# Antibody Fv substitutions against a bacterial AIG2-like protein

The target is a bacterial gamma-glutamylcyclotransferase AIG2-like domain-containing protein.

Target sequence: MYYFAYGSNLNQKQMKERCPDGKPLFTTVLPNYKLVFAGWSRQWRGGVASIKSLRGDRVRGAIYEVTESCLQRLDRYESGYSRLNVTVFGEDDEPIEAITYVKDGKLEDAAPSKDYLAVIQQGLRDWRLF

Starting Fv, numbered sequentially along each chain: VH: QVQLQESGPGLVKPSETLSLTCTVSGFPVSDHNWHWVRQAPGKGLEWLGVILKSGSTKYNTPFTSRLTISVDTSKNQFSLKLSSVTAADTAVYYCAYLKTSDDQHWGQGTLVTVSS VL: EIVLTQSPDFQSVTPKEKVTITCRASQSVYDILHWYQQKPDQSPKLLIKHASTLLSGIPSRFSGSGSGTDFTLTINSLEAEDAATYYCQQRQSYPVTFGQGTKLEIK

A model of the two together, with the target as the first chain:
Amino acid sequence: MYYFAYGSNLNQKQMKERCPDGKPLFTTVLPNYKLVFAGWSRQWRGGVASIKSLRGDRVRGAIYEVTESCLQRLDRYESGYSRLNVTVFGEDDEPIEAITYVKDGKLEDAAPSKDYLAVIQQGLRDWRLF
Amino acid sequence: QVQLQESGPGLVKPSETLSLTCTVSGFPVSDHNWHWVRQAPGKGLEWLGVILKSGSTKYNTPFTSRLTISVDTSKNQFSLKLSSVTAADTAVYYCAYLKTSDDQHWGQGTLVTVSS
Amino acid sequence: EIVLTQSPDFQSVTPKEKVTITCRASQSVYDILHWYQQKPDQSPKLLIKHASTLLSGIPSRFSGSGSGTDFTLTINSLEAEDAATYYCQQRQSYPVTFGQGTKLEIK
């Protein structure tokens, strides 16, 4: 099964720790969503990445091949998020069915912490998404 | 520059297998996804299927039992086989690279006639 | 399977007129809808991707709009070279599907 990461799980070191059996595959795009930083995380002391529907916008991210066991592990790290089934698009606009996480509830925009951004920025470098 | 060219018999008898090859130049065939599209005379475009660089195939629903798409990396080609053909399979057949960017490539198309 | 229905099937047009072609999807394809032009004896050519984005080299008289299930291709001032058959295509899900086509002829 496929997992679409757009936030801190882009960091392949973090993802390997959370989901040892997860296999990094390739970059993809989620259309008609916008990346936001919102809510509050005690762990990160700031807003956290989520996605919000916005027609015409898009979110860049990456696909991991994962097991259900891996997703159950990720569920524990994604407290306050829910699973969402999405179609993402790979090279040559191939449609790929994947699972992602969306922060629960109504969210107010909030700045992410420096530590959280650093994890995400390393993830962007791991995938050459800049 | 990337070029695609269809080749194969222009006439196929009913109940036999239609077999076409697309020769790719400019790209390694193993690195990309490759499509087949056909167009019956005077009719619209019909997507037949795709072979993904992973080796997986996706076929249009009416063709799942009759269609095979395959790759030959040694010849840099991909191929179409459509079994048990009828006159309804008479069409121009296109091989294509369908990236939604400035860089789509289509073959010129080859007419295949199914007739006794 | 997502069925795409175009309207009209055929239109005879005068140069410099505005032309509108519609495409309706049987279920949402969001903006993952593309427009192709095909001239006689030629391979199809991609004009517009993702409902509204013109490809490089396509004249600005072409435009696309819509999302979800209802889409429109517009030619704001038709030129003689625009006489062709136009197809919408969705790639939201397999199988890839095309509309039945809209043929434009010069009056």

All structures and binding outcomes described here are computed predictions, not measurements.

## Heavy-chain K53G + K99Y

Heavy-chain K53G + K99Y ranks far worse than the starting Fv, which remains the current lead. Originally, K53 forms a salt bridge with target E91 and K99 rests against target D92. The variant cannot be placed reliably. Removing positive charge beside these acidic residues is a plausible cause, though the two effects are not separated.

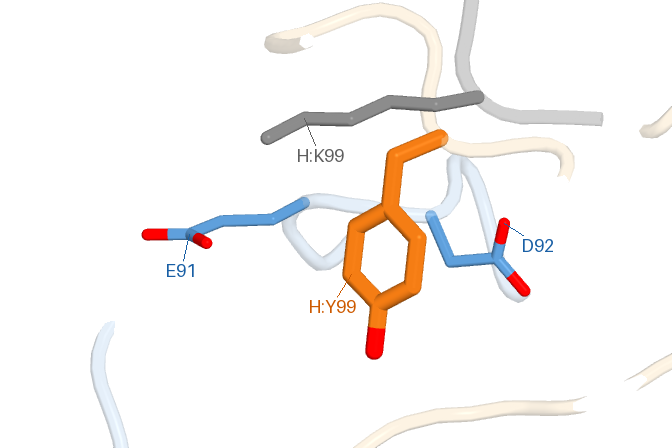
Heavy-chain K99Y near target E91 and D92, with the old side chain in gray, the new one in orange and target residues in blue. Only one of the repeated predictions is pictured each time, with dashes for its possible hydrogen bonds; only those that persist from model to model count as bonds in the text.

## Heavy-chain L52Y

Heavy-chain L52Y is predicted to be damaging. The leucine lies against target strand residue E94, whereas tyrosine leaves the binding geometry uncertain. The larger ring may not fit there.

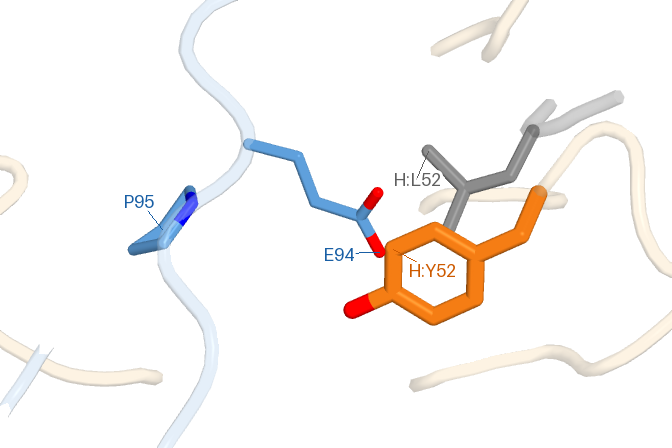
Heavy-chain L52Y beside target E94 and P95.

## Heavy-chain T100N + light-chain D31V

Combining heavy-chain T100N with light-chain D31V ranks far worse. In the current lead, heavy-chain T100 touches and hydrogen-bonds to target D93, and light-chain D31 hydrogen-bonds to target N32. No dependable complex emerges for this design. A valine side chain cannot hydrogen-bond, but either substitution could be responsible.

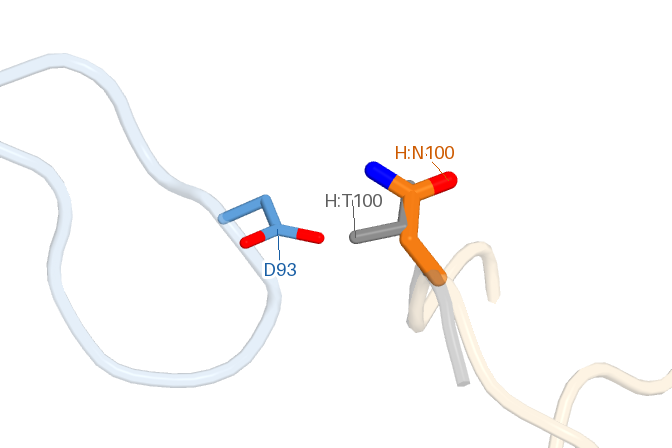
Heavy-chain T100N near target D93, with the variant laid onto the earlier design's pose.

## Heavy-chain D31Y + light-chain D31Y

Making D31Y in both chains is predicted to be severely damaging. Heavy-chain D31 only grazes target E91, while light-chain D31 bonds to target N32. Both small acidic side chains become bulky rings, and the resulting structure is too uncertain to reveal their contacts.

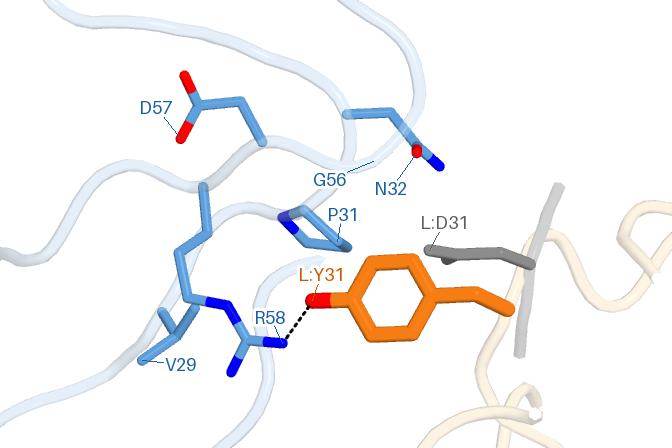
Light-chain D31Y among target V29, P31, N32, G56, D57 and R58.

## Light-chain Q92Y

Light-chain Q92Y is predicted to be tolerated, ranking about level with the current lead, and is not carried forward. A hydrogen bond to target T87 gives way to packing against target F89. Elsewhere, heavy-chain N33 gains a hydrogen bond to target D92 while heavy-chain Y97 loses its hold on that residue, so gains and losses may cancel.

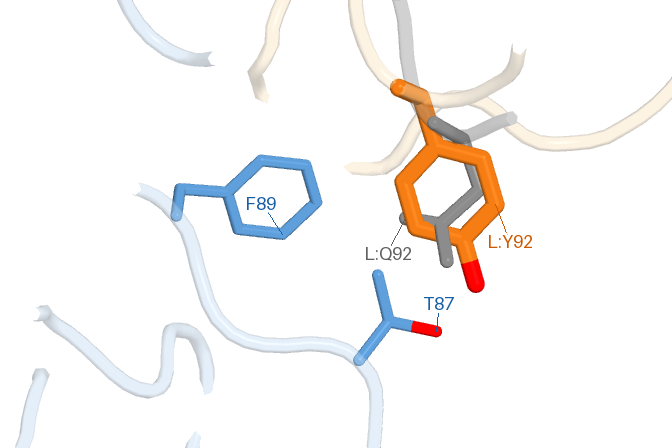
Light-chain Q92Y beside target T87 and F89.

## Heavy-chain Y97V + light-chain D31K

The design with heavy-chain Y97V + light-chain D31K ranks far worse. Heavy-chain Y97 normally presses against target D92 and hydrogen-bonds to it, a role the short, nonpolar valine is unlikely to fill. The lysine also reverses the charge facing target N32. Either could matter, and there is no reliable pose to distinguish them.

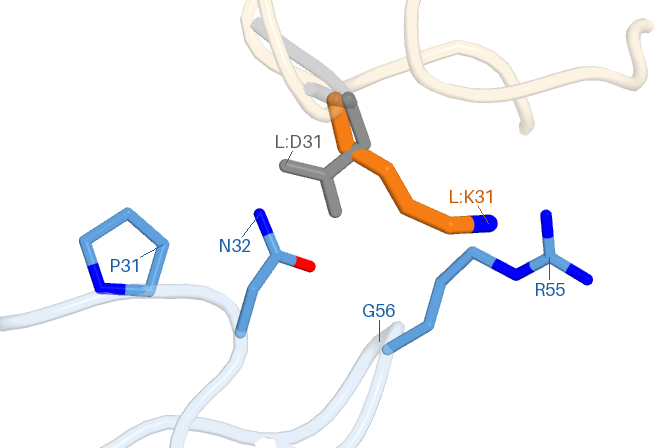
Light-chain D31K near target P31, N32, R55 and G56, with the variant superimposed on the earlier design's pose.

## Heavy-chain T100S

Heavy-chain T100S is predicted to be advantageous, and this design becomes the current lead. Serine keeps the backbone hydrogen bond to target D93 but gives up threonine's side-chain bond and packing there. These contacts do not explain the gain.

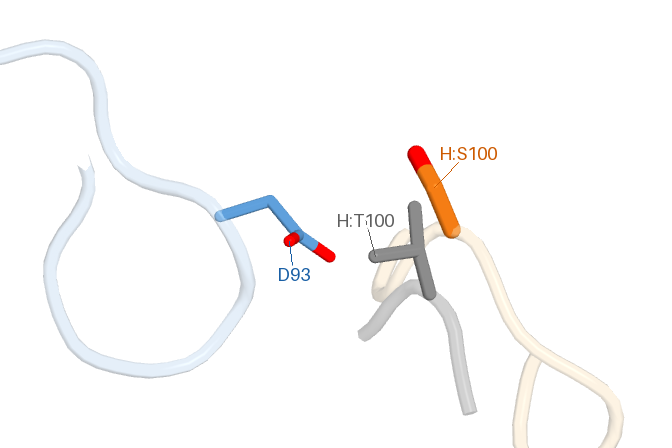
Heavy-chain T100S next to target D93.

## Light-chain Q92Y on the heavy-chain S100 background

With heavy-chain S100 in place, light-chain Q92Y ranks worse. Tyrosine again reaches target F89, but the glutamine it replaces now packs against target T87 as well as bonding to it. Heavy-chain N33 rearranges its hydrogen bonds, and heavy-chain L52 loses contact with target E94. The same exchange may simply cost more in this background.

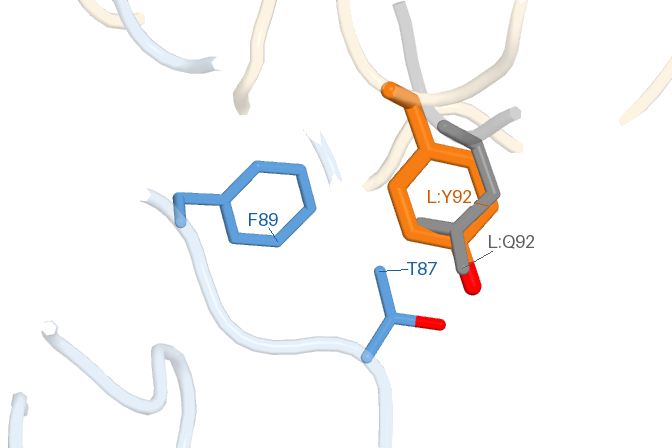
Light-chain Q92Y with target T87 and F89.

## Heavy-chain L52Q + light-chain S93F

Heavy-chain L52Q + light-chain S93F is predicted to be highly damaging. The leucine that sits against target E94 turns polar, and a serine that only brushes target P95 becomes a large ring. The variant has no well-defined docking geometry. Losing leucine would fit the heavy-chain L52Y result, but its effect is not isolated here.

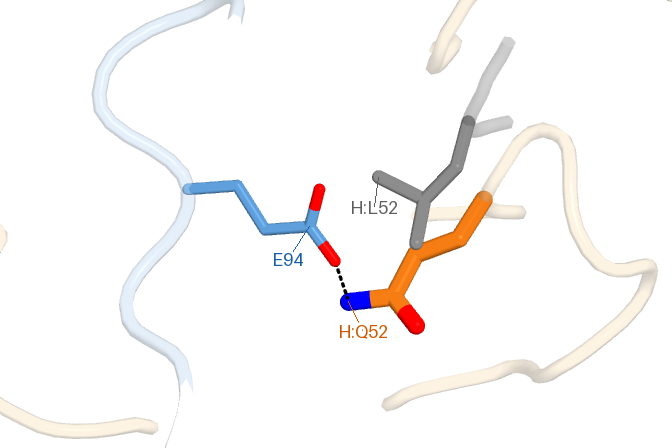
Heavy-chain L52Q beside target E94.

## Heavy-chain K99Y

On its own, heavy-chain K99Y ranks far worse than the current lead. Lysine lies along target D92, and with tyrosine the Fv cannot be positioned with confidence. A flexible, positive side chain probably suits this acidic loop better than a neutral ring.

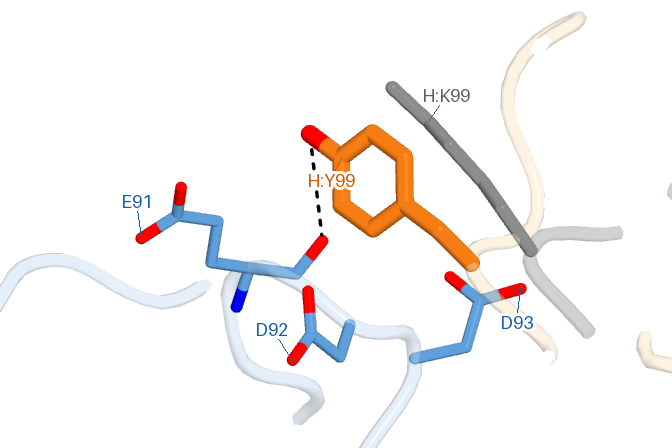
Heavy-chain K99Y near target E91, D92 and D93.

## Heavy-chain K53T + L98I

Heavy-chain K53T + L98I is predicted to be strongly damaging. The salt bridge from K53 to target E91 disappears, and threonine finds no lasting contact. Heavy-chain residue 98 only skims target D92 before and after. The lost charge pair is the more visible explanation, although isoleucine could also alter the shape of CDR-H3.

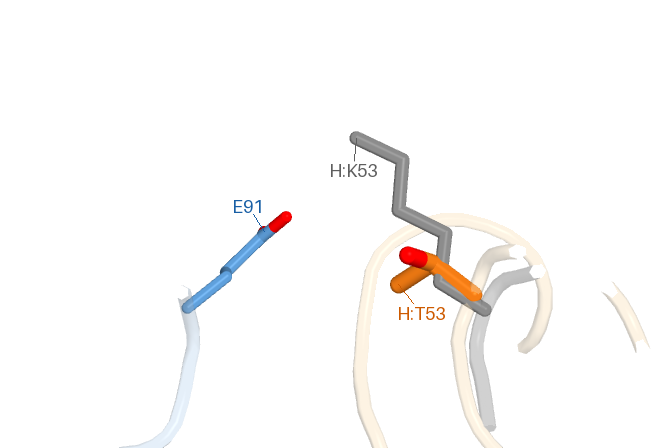
Heavy-chain K53T beside target E91.

## Light-chain D31H

Light-chain D31H ranks far worse. Aspartate hydrogen-bonds to target N32, while the histidine design yields no trustworthy arrangement. The ring's bulk or the loss of negative charge may be the cause.

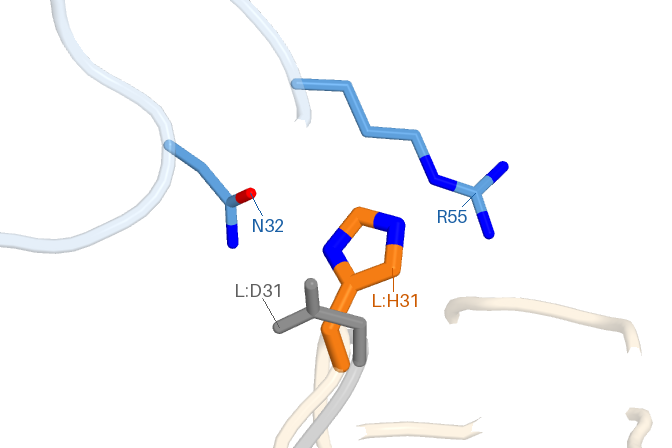
Light-chain D31H near target N32 and R55, with the variant overlaid on the earlier design's pose.

## Light-chain D31Y

Alone, light-chain D31Y is predicted to be very damaging. Tyrosine leans on target P31 in place of the bond to target N32. Some contacts appear, including a hydrogen bond from light-chain H34 to target D93, but heavy-chain N33 loses its grip on target E91 and D92. The new contacts apparently fail to compensate.

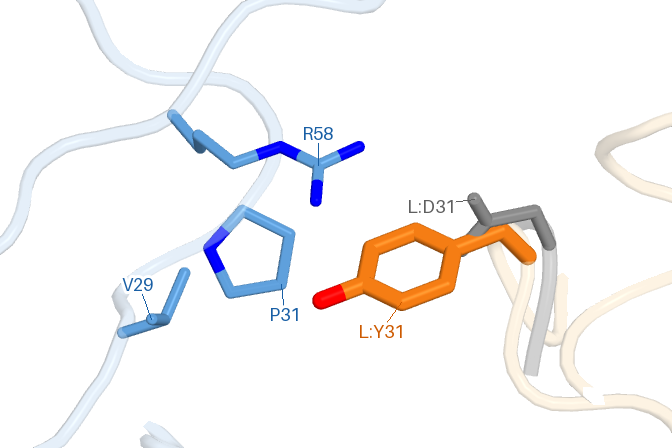
Light-chain D31Y near target V29, P31 and R58, with the old binder laid onto the new pose.

## Light-chain D31Q

Light-chain D31Q ranks worse, though by less than histidine or tyrosine. Glutamine preserves the hydrogen bond to target N32, so that bond alone seems insufficient. Aspartate's short reach, its charge or both probably contribute.

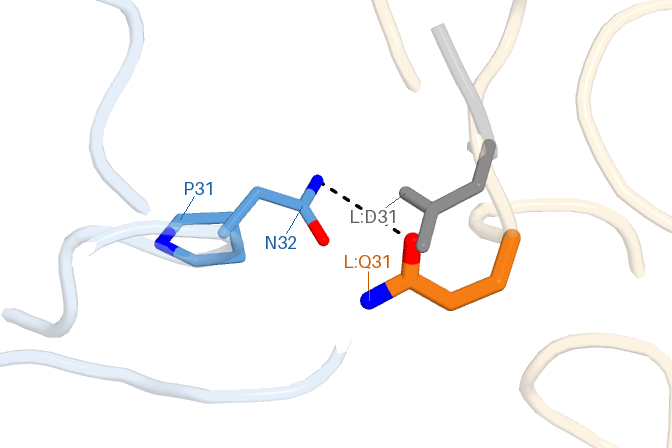
Light-chain D31Q beside target P31 and N32.

## Heavy-chain N33A + light-chain S93Y

Heavy-chain N33A + light-chain S93Y ranks better, and both join heavy-chain T100S in the current lead. Alanine drops asparagine's bond to the target E91 backbone, keeps its own backbone bond to target D92 and touches target E94. Tyrosine packs against target E97, whereas serine hardly reached target P95.

Target E94 also gains a hydrogen bond from heavy-chain H35 and a salt bridge from light-chain R91, which releases the target D92 backbone. Neither substitution can be credited alone.

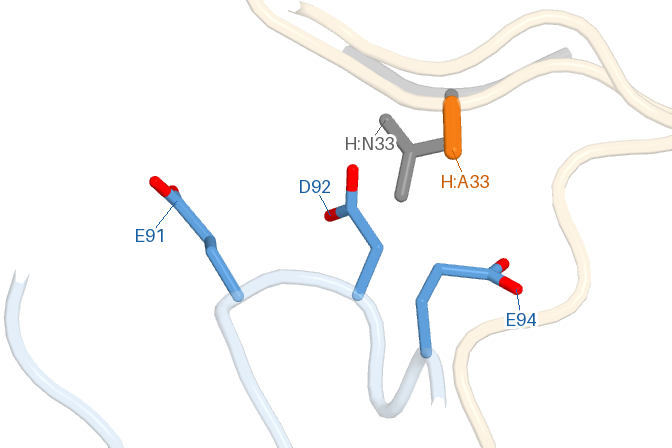
Heavy-chain N33A among target E91, D92 and E94.

## Light-chain Y93S + Y94W

Light-chain Y93S + Y94W is predicted to be advantageous, and both substitutions enter the current lead. Restoring serine gives up the contact with target E97. Light-chain Y94 hydrogen-bonds to target E94 and rests on target P95; its replacement, tryptophan, covers both and bonds to the P95 backbone.

Heavy-chain K99 moves from target D92 to a hydrogen bond with the target E91 backbone, and light-chain R91 regains the target D92 backbone. The broad indole plausibly suits the target strand, although it is not tested apart from the reversion.

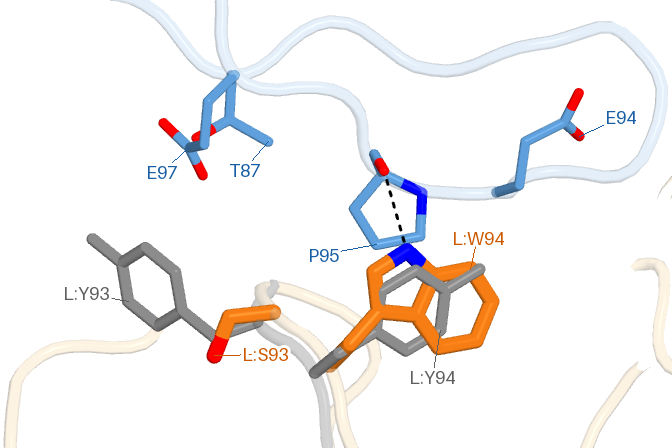
Light-chain Y93S + Y94W near target T87, E94, P95 and E97.

## Heavy-chain K99H + light-chain W94L

Heavy-chain K99H + light-chain W94L ranks worse and is not kept. Histidine retains the bond to the target E91 backbone and adds contacts with target D92 and D93. Leucine touches target P95 and E97 but lacks tryptophan's backbone bond. The Fv shifts, breaking the bonds from light-chain G66 to target R55 and from light-chain R91 to target D92. These losses may outweigh the added contacts.

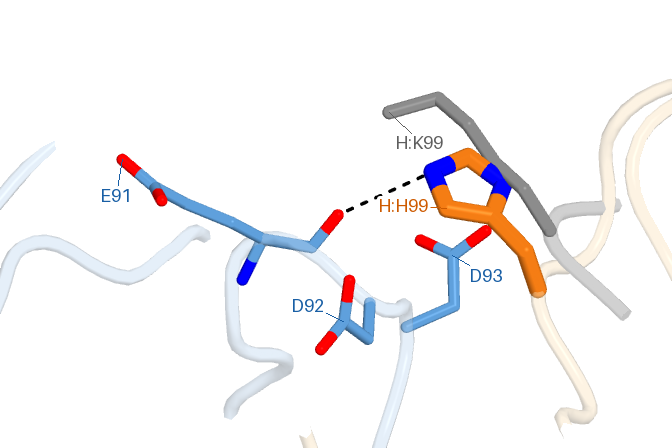
Heavy-chain K99H beside target E91, D92 and D93.

## Heavy-chain N33A + T100S with light-chain Y94W

The best design overall carries heavy-chain N33A + T100S and light-chain Y94W. It ranks far better than the starting Fv, and its interface is predicted with confidence.

Final sequences: VH: QVQLQESGPGLVKPSETLSLTCTVSGFPVSDHAWHWVRQAPGKGLEWLGVILKSGSTKYNTPFTSRLTISVDTSKNQFSLKLSSVTAADTAVYYCAYLKSSDDQHWGQGTLVTVSS VL: EIVLTQSPDFQSVTPKEKVTITCRASQSVYDILHWYQQKPDQSPKLLIKHASTLLSGIPSRFSGSGSGTDFTLTINSLEAEDAATYYCQQRQSWPVTFGQGTKLEIK

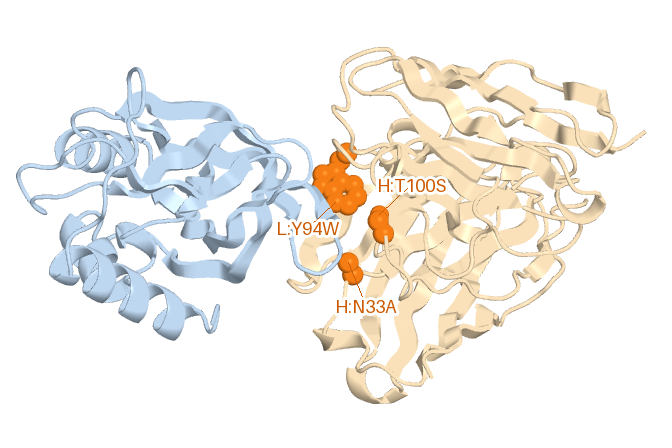
The final complex, with the target in pale blue, the binder in pale orange and side chains that differ from the start as orange spheres.

## What the target wants from a binder

The predictions favor hydrogen bonds around the acidic target stretch from E91 to E94. Target D92 is central, held by heavy-chain H32, Y97 and the A33 backbone, along with light-chain R91. Small side chains suit heavy-chain position 100 and perhaps 33, both of which bond through their backbones. Lysine is favored at heavy-chain 99 and possibly 53, although the K53 salt bridge is not among the final design's main contacts.

Along the target strands, the favored residues are heavy-chain L52 against target E94, light-chain W94 over target E94 and P95, and light-chain Q92 bonding to target T87. Light-chain I32 adds nonpolar packing on target F89, and the light-chain G66 backbone bonds to target R55. Facing target N32, the short, acidic light-chain D31 ranks above every alternative tried.

The predictions argue against tyrosine at heavy-chain 52 or 99 and against replacing light-chain D31, especially with a ring. Tyrosine at light-chain 92 is at best tolerated.